The target was an N-acyl homoserine lactonase from Ruegeria, possibly a single domain of it. Enzymes of this kind open the lactone ring of bacterial quorum-sensing signals. Its site was a largely hydrophobic set of strands bordered by polar loops, against which a 70-residue minibinder laid its third and fourth helices.

Target sequence: MSLAVLDYGLFKVHSNGRIIGISGFAIQTDENETILVDTGLPEKYATNAQSASEEDRLDEFGEVLECKPDNLPAAQLAKLGLTSEDVTLHVCTHTHIDHVGGLHAFPEAPILISANERKLAKPLYWGNARPIDWPECDYLQVEGDVRVMTQRSSISNPKLGAKCHRRCRNTPKDAL

Starting binder: GRSFFLSEGKFTKEEVEAYIDKDPEVREAAKKNPSLRIHFQVMIEYSDDISFEILKIVVRAIAAIILRNR

All structures and outcomes here were computed, and none was measured. At each step a script made substitutions in the binder, working from the best design so far, called the parent.

## Step 1: Arg2 and Lys10

The first substitutions were p.Arg2Met and p.Lys10Leu, both in binder loops. Arg2 formed a salt bridge with target Asp7 and a hydrogen bond to the target's Gly9 backbone; Lys10 had no stable partner. Predicted engagement remained about steady, and the parent stayed. The binder shifted and Met2 settled against target His96, perhaps offsetting the lost polar contacts.

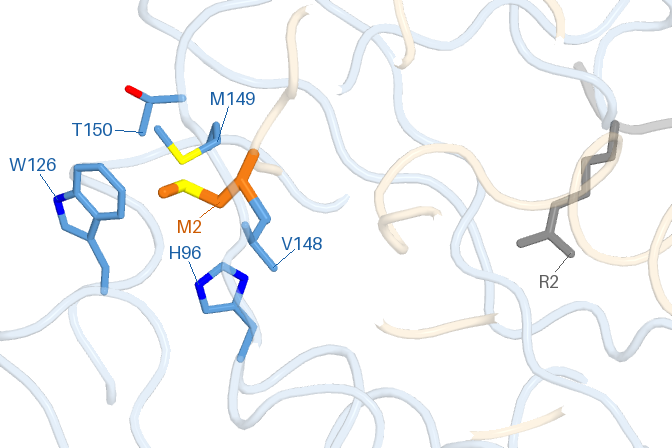
p.Arg2Met with target His96 and Trp126, the old binder overlaid on the new pose (old side chain gray, new orange, target blue). In every panel, a dashed line is a polar contact in that particular model; the text goes by what most predictions agree on, which may be fewer bonds.

## Step 2: His39, Glu53, Arg60 and Asn69

Next came p.His39Leu, p.Glu53Ile, p.Arg60Leu and p.Asn69Lys. His39 lay against target Met1, Ser2 and Leu3, hydrogen-bonding to the Met1 backbone, and Asn69 touched target Glu31; the others had no lasting contacts. Carrying these, the binder was predicted to attach less firmly and was dropped. It had no reliable pose, so the cause could not be located.

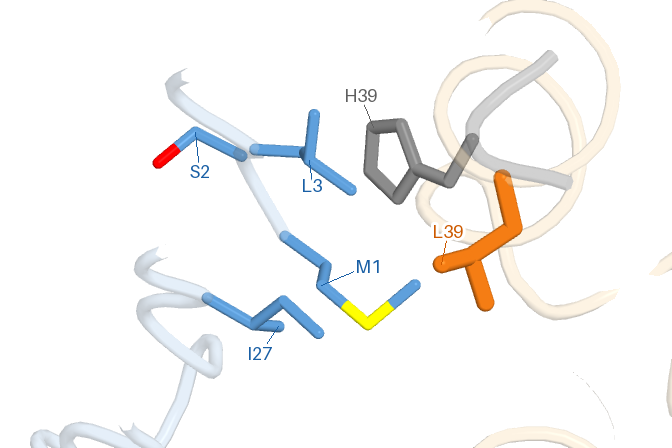
p.His39Leu with target Met1, Ser2 and Leu3, overlaid on the parent's pose.

## Step 3: Phe4, Asp48, Glu53 and Ile62

This step combined p.Phe4Trp, p.Asp48Gly, p.Glu53Gln and p.Ile62Asn. Asp48 touched target Ile20 and hydrogen-bonded to the Gly21 backbone, Ile62 rested on target Met1 and Ile27, and the others were unengaged. The variant was expected to bind more weakly and was discarded. Its placement was uncertain, but polar asparagine plausibly suited Ile62's greasy surroundings poorly.

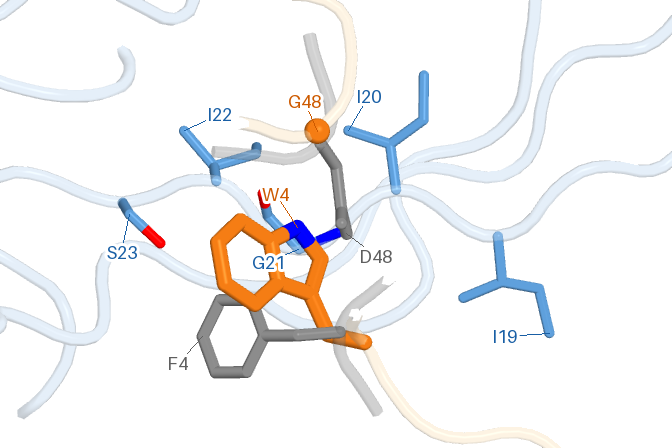
p.Phe4Trp and p.Asp48Gly with target Ile20 and Gly21, overlaid on the parent's pose.

## Step 4: Phe5 and Lys10

The substitutions p.Phe5Met and p.Lys10Trp replaced loop residues with no consistent target contact. In the prediction they seemed not to matter for binding, and the parent stood. Although the pose moved, neither new side chain found a partner, which likely explained the indifference.

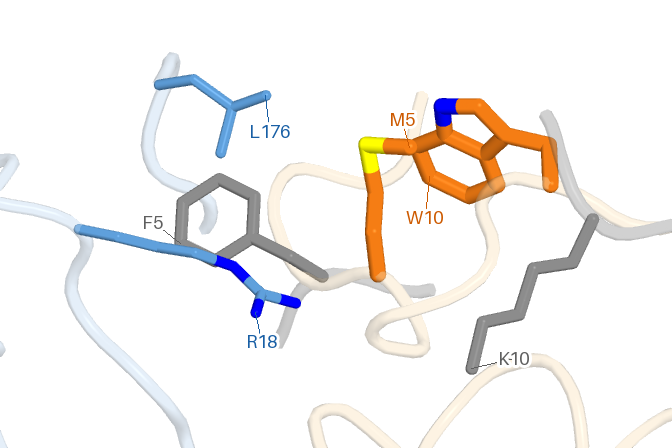
p.Lys10Trp and p.Phe5Met with target Arg18 and Leu176, the old binder overlaid on the new pose.

## Step 5: Ser3, Lys10, Glu25 and Met43

Of the residues replaced by p.Ser3Ala, p.Lys10Glu, p.Glu25Lys and p.Met43Gln, only Met43, in helix 3, held the target, at Leu3 and Phe25. The set was predicted to be affinity-lowering and was rejected. No dependable pose emerged. Placing an amide against those nonpolar side chains was one possible cause.

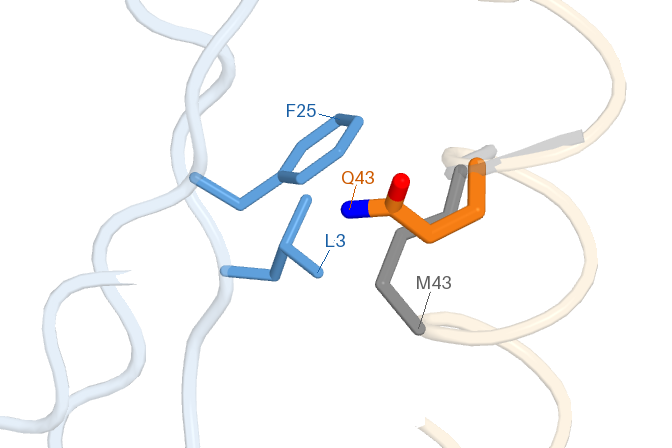
p.Met43Gln with target Leu3 and Phe25, overlaid on the parent's pose.

## Step 6: Asp49, Ile54, Ile62 and Ile65

Here the substitutions were p.Asp49Glu, p.Ile54Val, p.Ile62Lys and p.Ile65Val. Asp49 touched target Ile20 and hydrogen-bonded to target His99. The helix 4 isoleucines met the target at Thr93 and His94 (Ile54), Met1 and Ile27 (Ile62), and Ile35 (Ile65). Predicted engagement faded, and the parent remained. The model could not place the variant with confidence; shortening hydrophobic side chains while adding a charge among them may have spoiled that helix face.

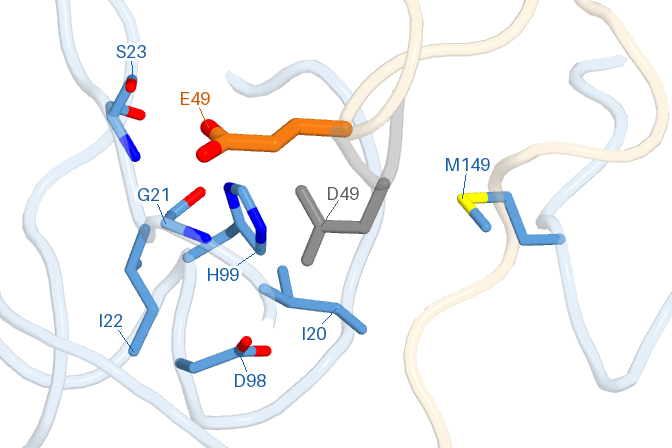
p.Asp49Glu with target Ile20, Asp98 and His99, overlaid on the parent's pose.

## Step 7: Ser3 and Ile57

This step paired p.Ser3Asn with p.Ile57Phe. Ser3 had no regular partner, while Ile57, in helix 4, only grazed target Val142 and Val146. With these, the binder was predicted to attach more firmly, and it became the parent.

Phe57 reached target Leu112, Ile113, Val142, Val146 and Leu160, whereas Asn3 stayed unengaged. The ring probably filled hydrophobic space that isoleucine could not, though it was not tested alone. In the shifted pose, binder Arg2 also gained a salt bridge to target Glu117 and a hydrogen bond to target Thr95, and binder Phe4 met target His96.

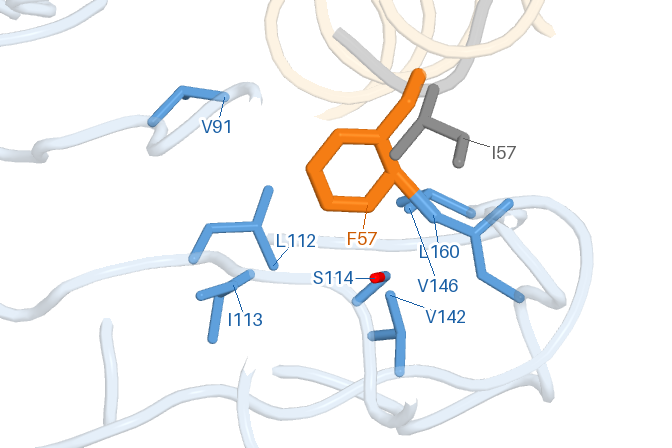
p.Ile57Phe with target Leu112, Ile113, Val142, Val146 and Leu160.

## Step 8: Phe5 and Asp49

Next were p.Phe5Pro and p.Asp49Ser. Phe5 lacked a firm contact; Asp49 touched target Ile20 and His99, close to the like-charged target Asp98. Weaker binding was expected, and the parent was kept. Ser49 retained the His99 hydrogen bond and removed the like-charge pairing, but no longer packed on the target. The new contacts of binder Arg2 and Phe4 also vanished, possibly because proline reshaped their loop.

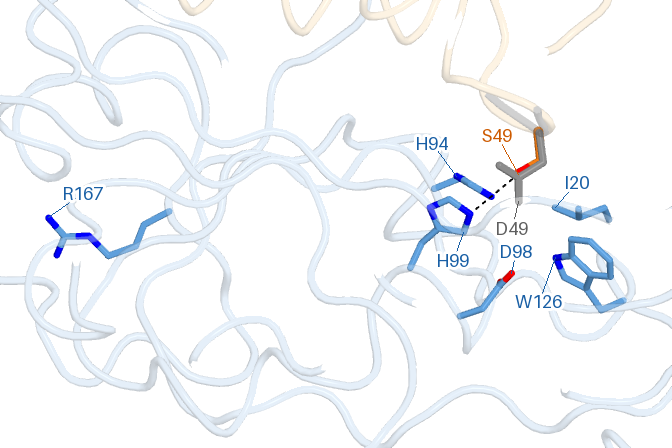
p.Asp49Ser with target Ile20, Asp98 and His99.

## Step 9: Met43, Ile44, Tyr46 and Phe57

This variant carried p.Met43Leu, p.Ile44Asp, p.Tyr46Gln and p.Phe57Val. Met43 lay on target Leu3 and Phe25, Tyr46 on target Val5, and Phe57 in its hydrophobic patch; Ile44 was unengaged. The set seemed to hurt predicted binding greatly and was dropped. No convincing pose was found, and losing both aromatic rings was a reasonable suspect.

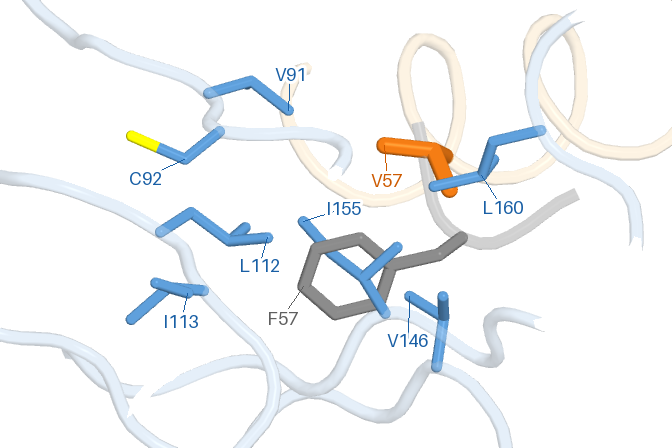
p.Phe57Val with target Leu112, Ile113, Val146 and Leu160.

## Step 10: Met43 and Val58

The substitutions were p.Met43Ile and p.Val58Leu. Met43 contacted target Leu3 and Phe25, and Val58, in helix 4, contacted target Val37. The pair was predicted to be strongly affinity-enhancing and was carried forward.

Ile43 kept the same partners, while the longer Leu58 reached target Thr93 as well as Val37. Snugger nonpolar packing was a likely reason, though the credit could not be divided. The pose shifted, separating binder Asn33 from target Met1 and binder Ile50 from target His99.

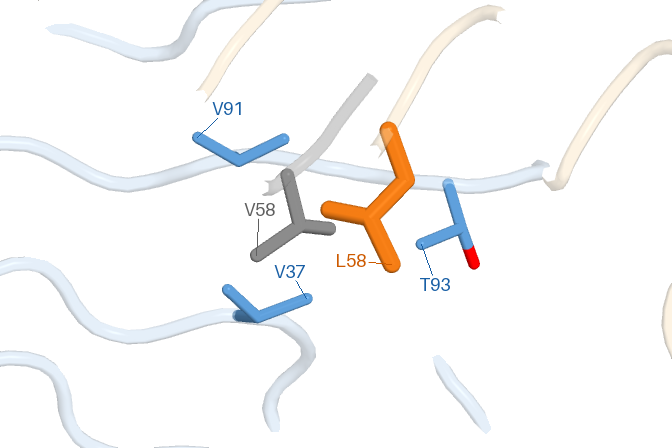
p.Val58Leu with target Val37, Val91 and Thr93.

## Step 11: Pro34 and Phe57

Then came p.Pro34Glu and p.Phe57Met. Pro34, early in helix 3, had no stable target contact; Phe57 now touched target Val91, Leu112, Ile113, Ser114, Val142 and Val146. Predicted engagement faded sharply, leaving the parent in place. The pose was unresolved. Flexible methionine may have been a poor substitute for a flat ring, or the helix may have needed its proline.

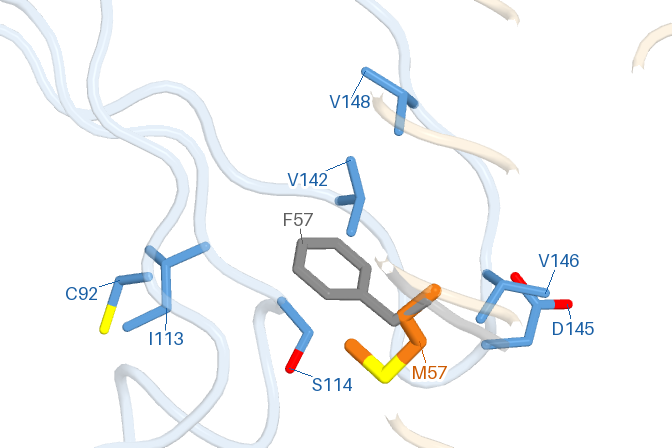
p.Phe57Met with target Ile113, Ser114 and Val146, overlaid on the parent's pose.

## Step 12: Pro34 and Arg60

This step tried p.Pro34Leu and p.Arg60Tyr. Pro34 was unengaged, and Arg60 leaned on target Val146. The binder was predicted to attach far less firmly and was set aside. Without a trustworthy pose, contacts offered no explanation. Both Pro34 replacements had now fared badly, hinting at a structural role, but neither came alone.

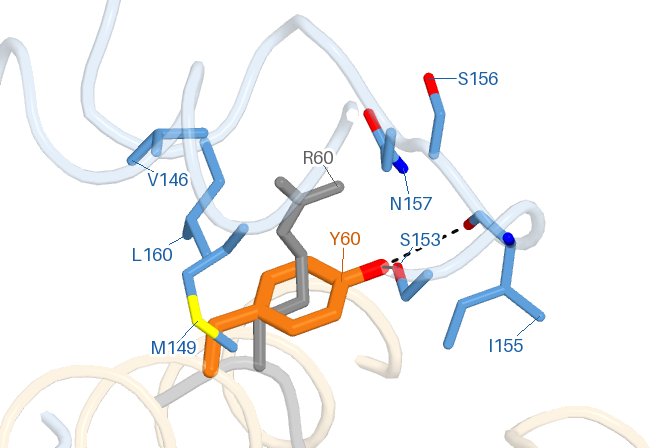
p.Arg60Tyr with target Val146, Met149 and Leu160.

## Step 13: Leu36, Tyr46, Arg60 and Arg70

The substitutions were p.Leu36Lys, p.Tyr46His, p.Arg60Met and p.Arg70Thr. Leu36 touched target Met1, Tyr46 target Val5 and Phe25, and Arg60 target Val146; Arg70 had no fixed partner. Much weaker binding was expected, and the parent stayed. The variant could not be placed reliably, so no single substitution could be blamed.

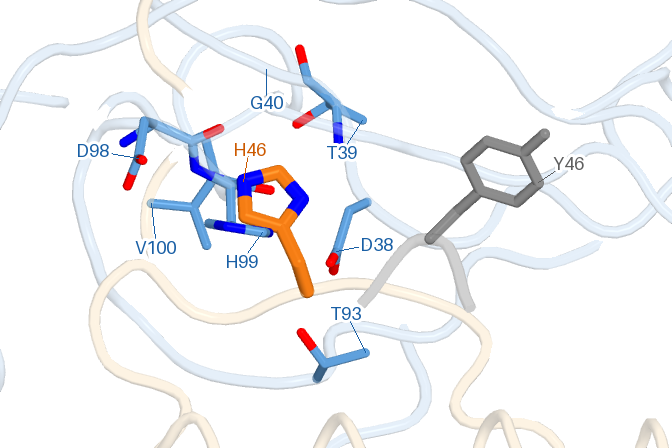
p.Tyr46His with target Thr93, Asp98 and His99, overlaid on the parent's pose.

## Step 14: Phe57 and Ile65

Here p.Phe57Ile restored the starting residue, alongside p.Ile65Met. Phe57 occupied the patch around target Leu112, and Ile65 sat against target Ile35 and Leu89. The pair seemed to hurt predicted binding severely and was rejected. No clear pose resulted. Isoleucine had scarcely reached the target from position 57 before, so lost packing was plausible, although Met65 may have contributed.

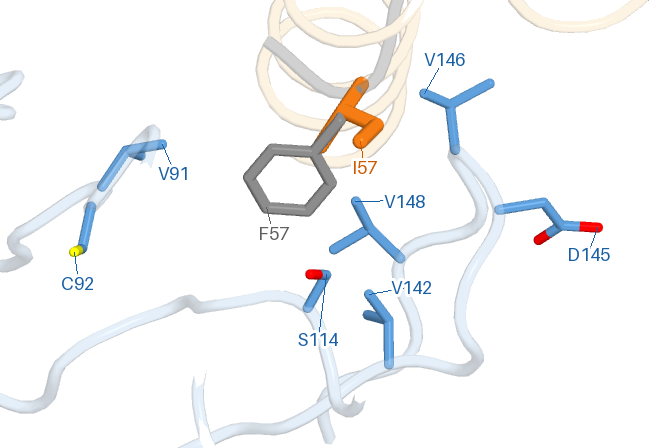
p.Phe57Ile with target Val91, Ser114 and Val146, overlaid on the parent's pose.

## Step 15: Phe4, Glu25, His39 and Tyr46

This step combined p.Phe4Tyr, p.Glu25Leu, p.His39Phe and p.Tyr46His. Phe4 brushed target Arg18 and Ile20, and Glu25, in helix 2, was unengaged. His39 touched target Met1 and Leu3, and Tyr46 target Val5 and Phe25. The set was predicted to be affinity-enhancing and became the parent.

In the shifted pose, Tyr4 met target His96, Phe39 added target Ser2, and Leu25 covered target Val146 and Val148, the latter also gaining binder Leu67. Broader hydrophobic contact probably helped. His46 preserved tyrosine's contacts, including a backbone hydrogen bond to target Ser23, suggesting that it had not by itself caused step 13's result.

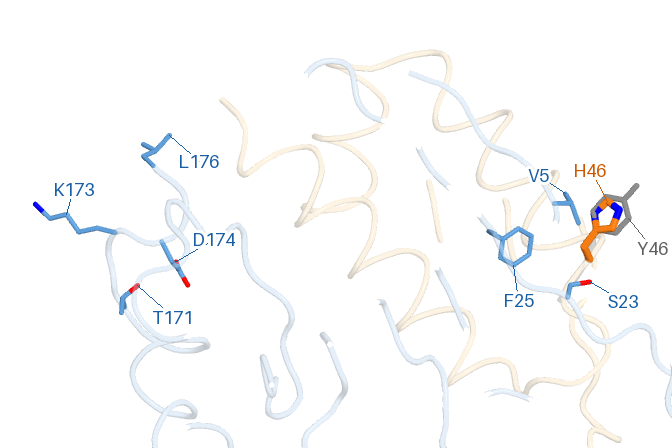
p.Tyr46His with target Val5, Ser23 and Phe25.

## Step 16: Lys10, Ala64, Leu67 and Arg68

Next came p.Lys10Glu, p.Ala64Ile, p.Leu67Gln and p.Arg68Glu. Lys10 was unengaged, Ala64 skimmed the target's Val146 to Met149 loop, and Leu67 touched target Val148. Arg68 lay on target Met149 and formed a salt bridge with target Glu33. Predicted engagement faded, and the parent stood.

Gln67 lost its contact, while Ile64 and Glu68 only grazed target Arg147. Hydrogen bonds from binder Arg60 and Asn69 disappeared too. Reversing the charge facing target Glu33 and removing a nonpolar contact likely loosened this end of helix 4.

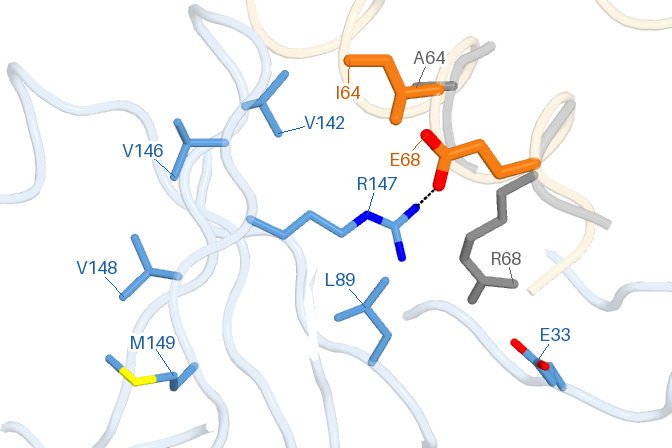
p.Arg68Glu and p.Ala64Ile with target Glu33, Arg147 and Met149.

## Step 17: Leu25, Ser47, Phe57 and Leu58

This variant carried p.Leu25Asp, p.Ser47Arg, p.Phe57Ile and p.Leu58Tyr. On the target, Leu25 covered Val146 and Val148, Ser47 brushed Phe25, Phe57 held the Leu112 patch, and Leu58 met Val37 and Thr93. The binder was predicted to attach far less firmly and was discarded. Its pose was indeterminate. A charge against valines, a missing ring at position 57 and crowding by Tyr58 were all possible causes.

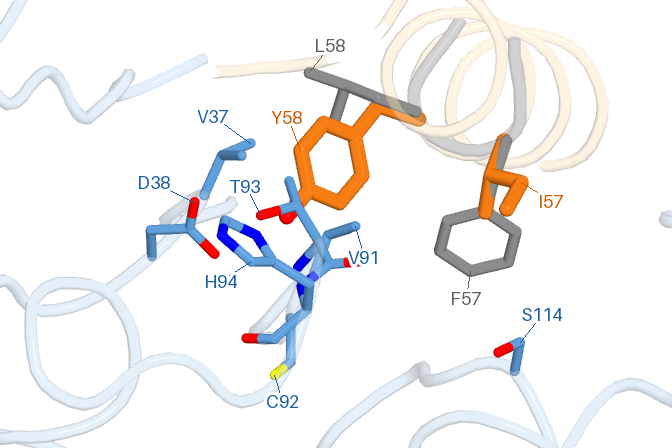
p.Leu58Tyr and p.Phe57Ile with target Val37, Thr93 and Ser114, overlaid on the parent's pose.

## Step 18: Arg2, Leu25, Arg60 and Arg68

The substitutions were p.Arg2His, p.Leu25Trp, p.Arg60Asn and p.Arg68Val. The arginines formed salt bridges with target Glu117, Asp145 and Glu33, respectively, and Leu25 lay on target Val146 and Val148. Far weaker binding was expected, and the parent was retained.

His2 lost contact, Asn60 hardly reached the target, and Trp25 and Val68 moved to target Arg147 and Thr150. Binder Asp23 gained a salt bridge with target Arg147, but this apparently could not offset the lost arginine pairings and hydrophobic packing.

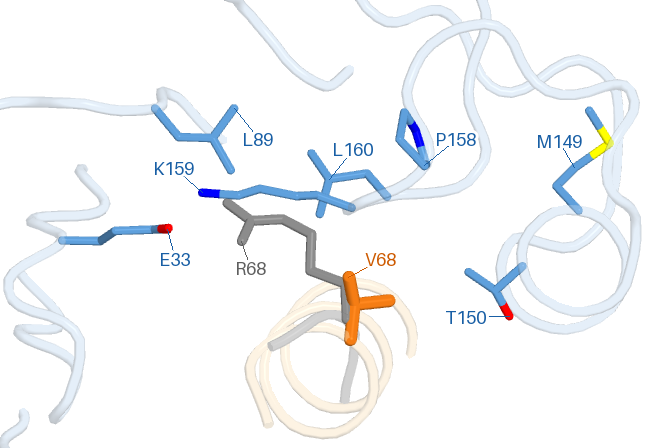
p.Arg68Val with target Glu33, Met149 and Thr150.

## What the predictions favored

The best design came from step 15 and carried the substitutions of steps 7, 10 and 15. It had a confidently modelled interface and was predicted to bind far better than the start.

Final binder: GRNYFLSEGKFTKEEVEAYIDKDPLVREAAKKNPSLRIFFQVIIEHSDDISFEILKFLVRAIAAIILRNR

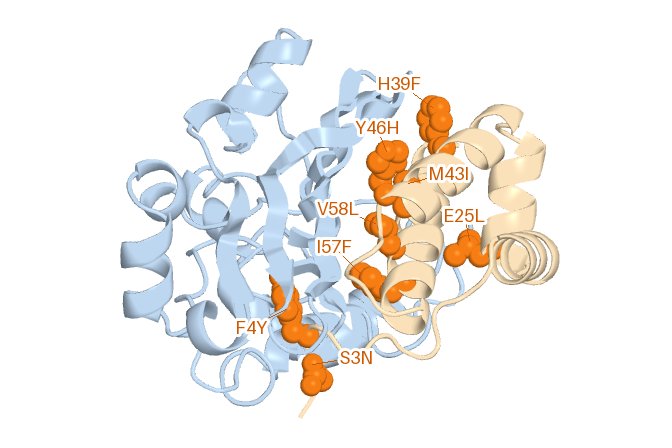
The final complex, with the target pale blue, the binder pale orange and side chains differing from the start as orange spheres.

The predictions favored a hydrophobic face on helix 4: phenylalanine at binder position 57 against the target's Leu112 patch, leucine at 58 against target Val37 and Thr93, and isoleucines at 54, 62 and 65. On helix 3, Phe39 and Ile43 covered the surface around target Leu3, and either tyrosine or histidine served at 46. Binder Leu25 and Leu67 extended the nonpolar cover around target Val148.

At the rim, the favored design paired binder arginines 2, 60 and 68 with target Glu117, Asp145 and Glu33, and kept binder Asp49 by target His99 despite the nearby target Asp98. Binder position 10 offered little.

The predictions argued against non-aromatic residues at binder position 57, polar or charged residues on the hydrophobic face, removing the rim arginines together and, more tentatively, replacing binder Pro34. Because substitutions always came in groups, each of these preferences remained an inference.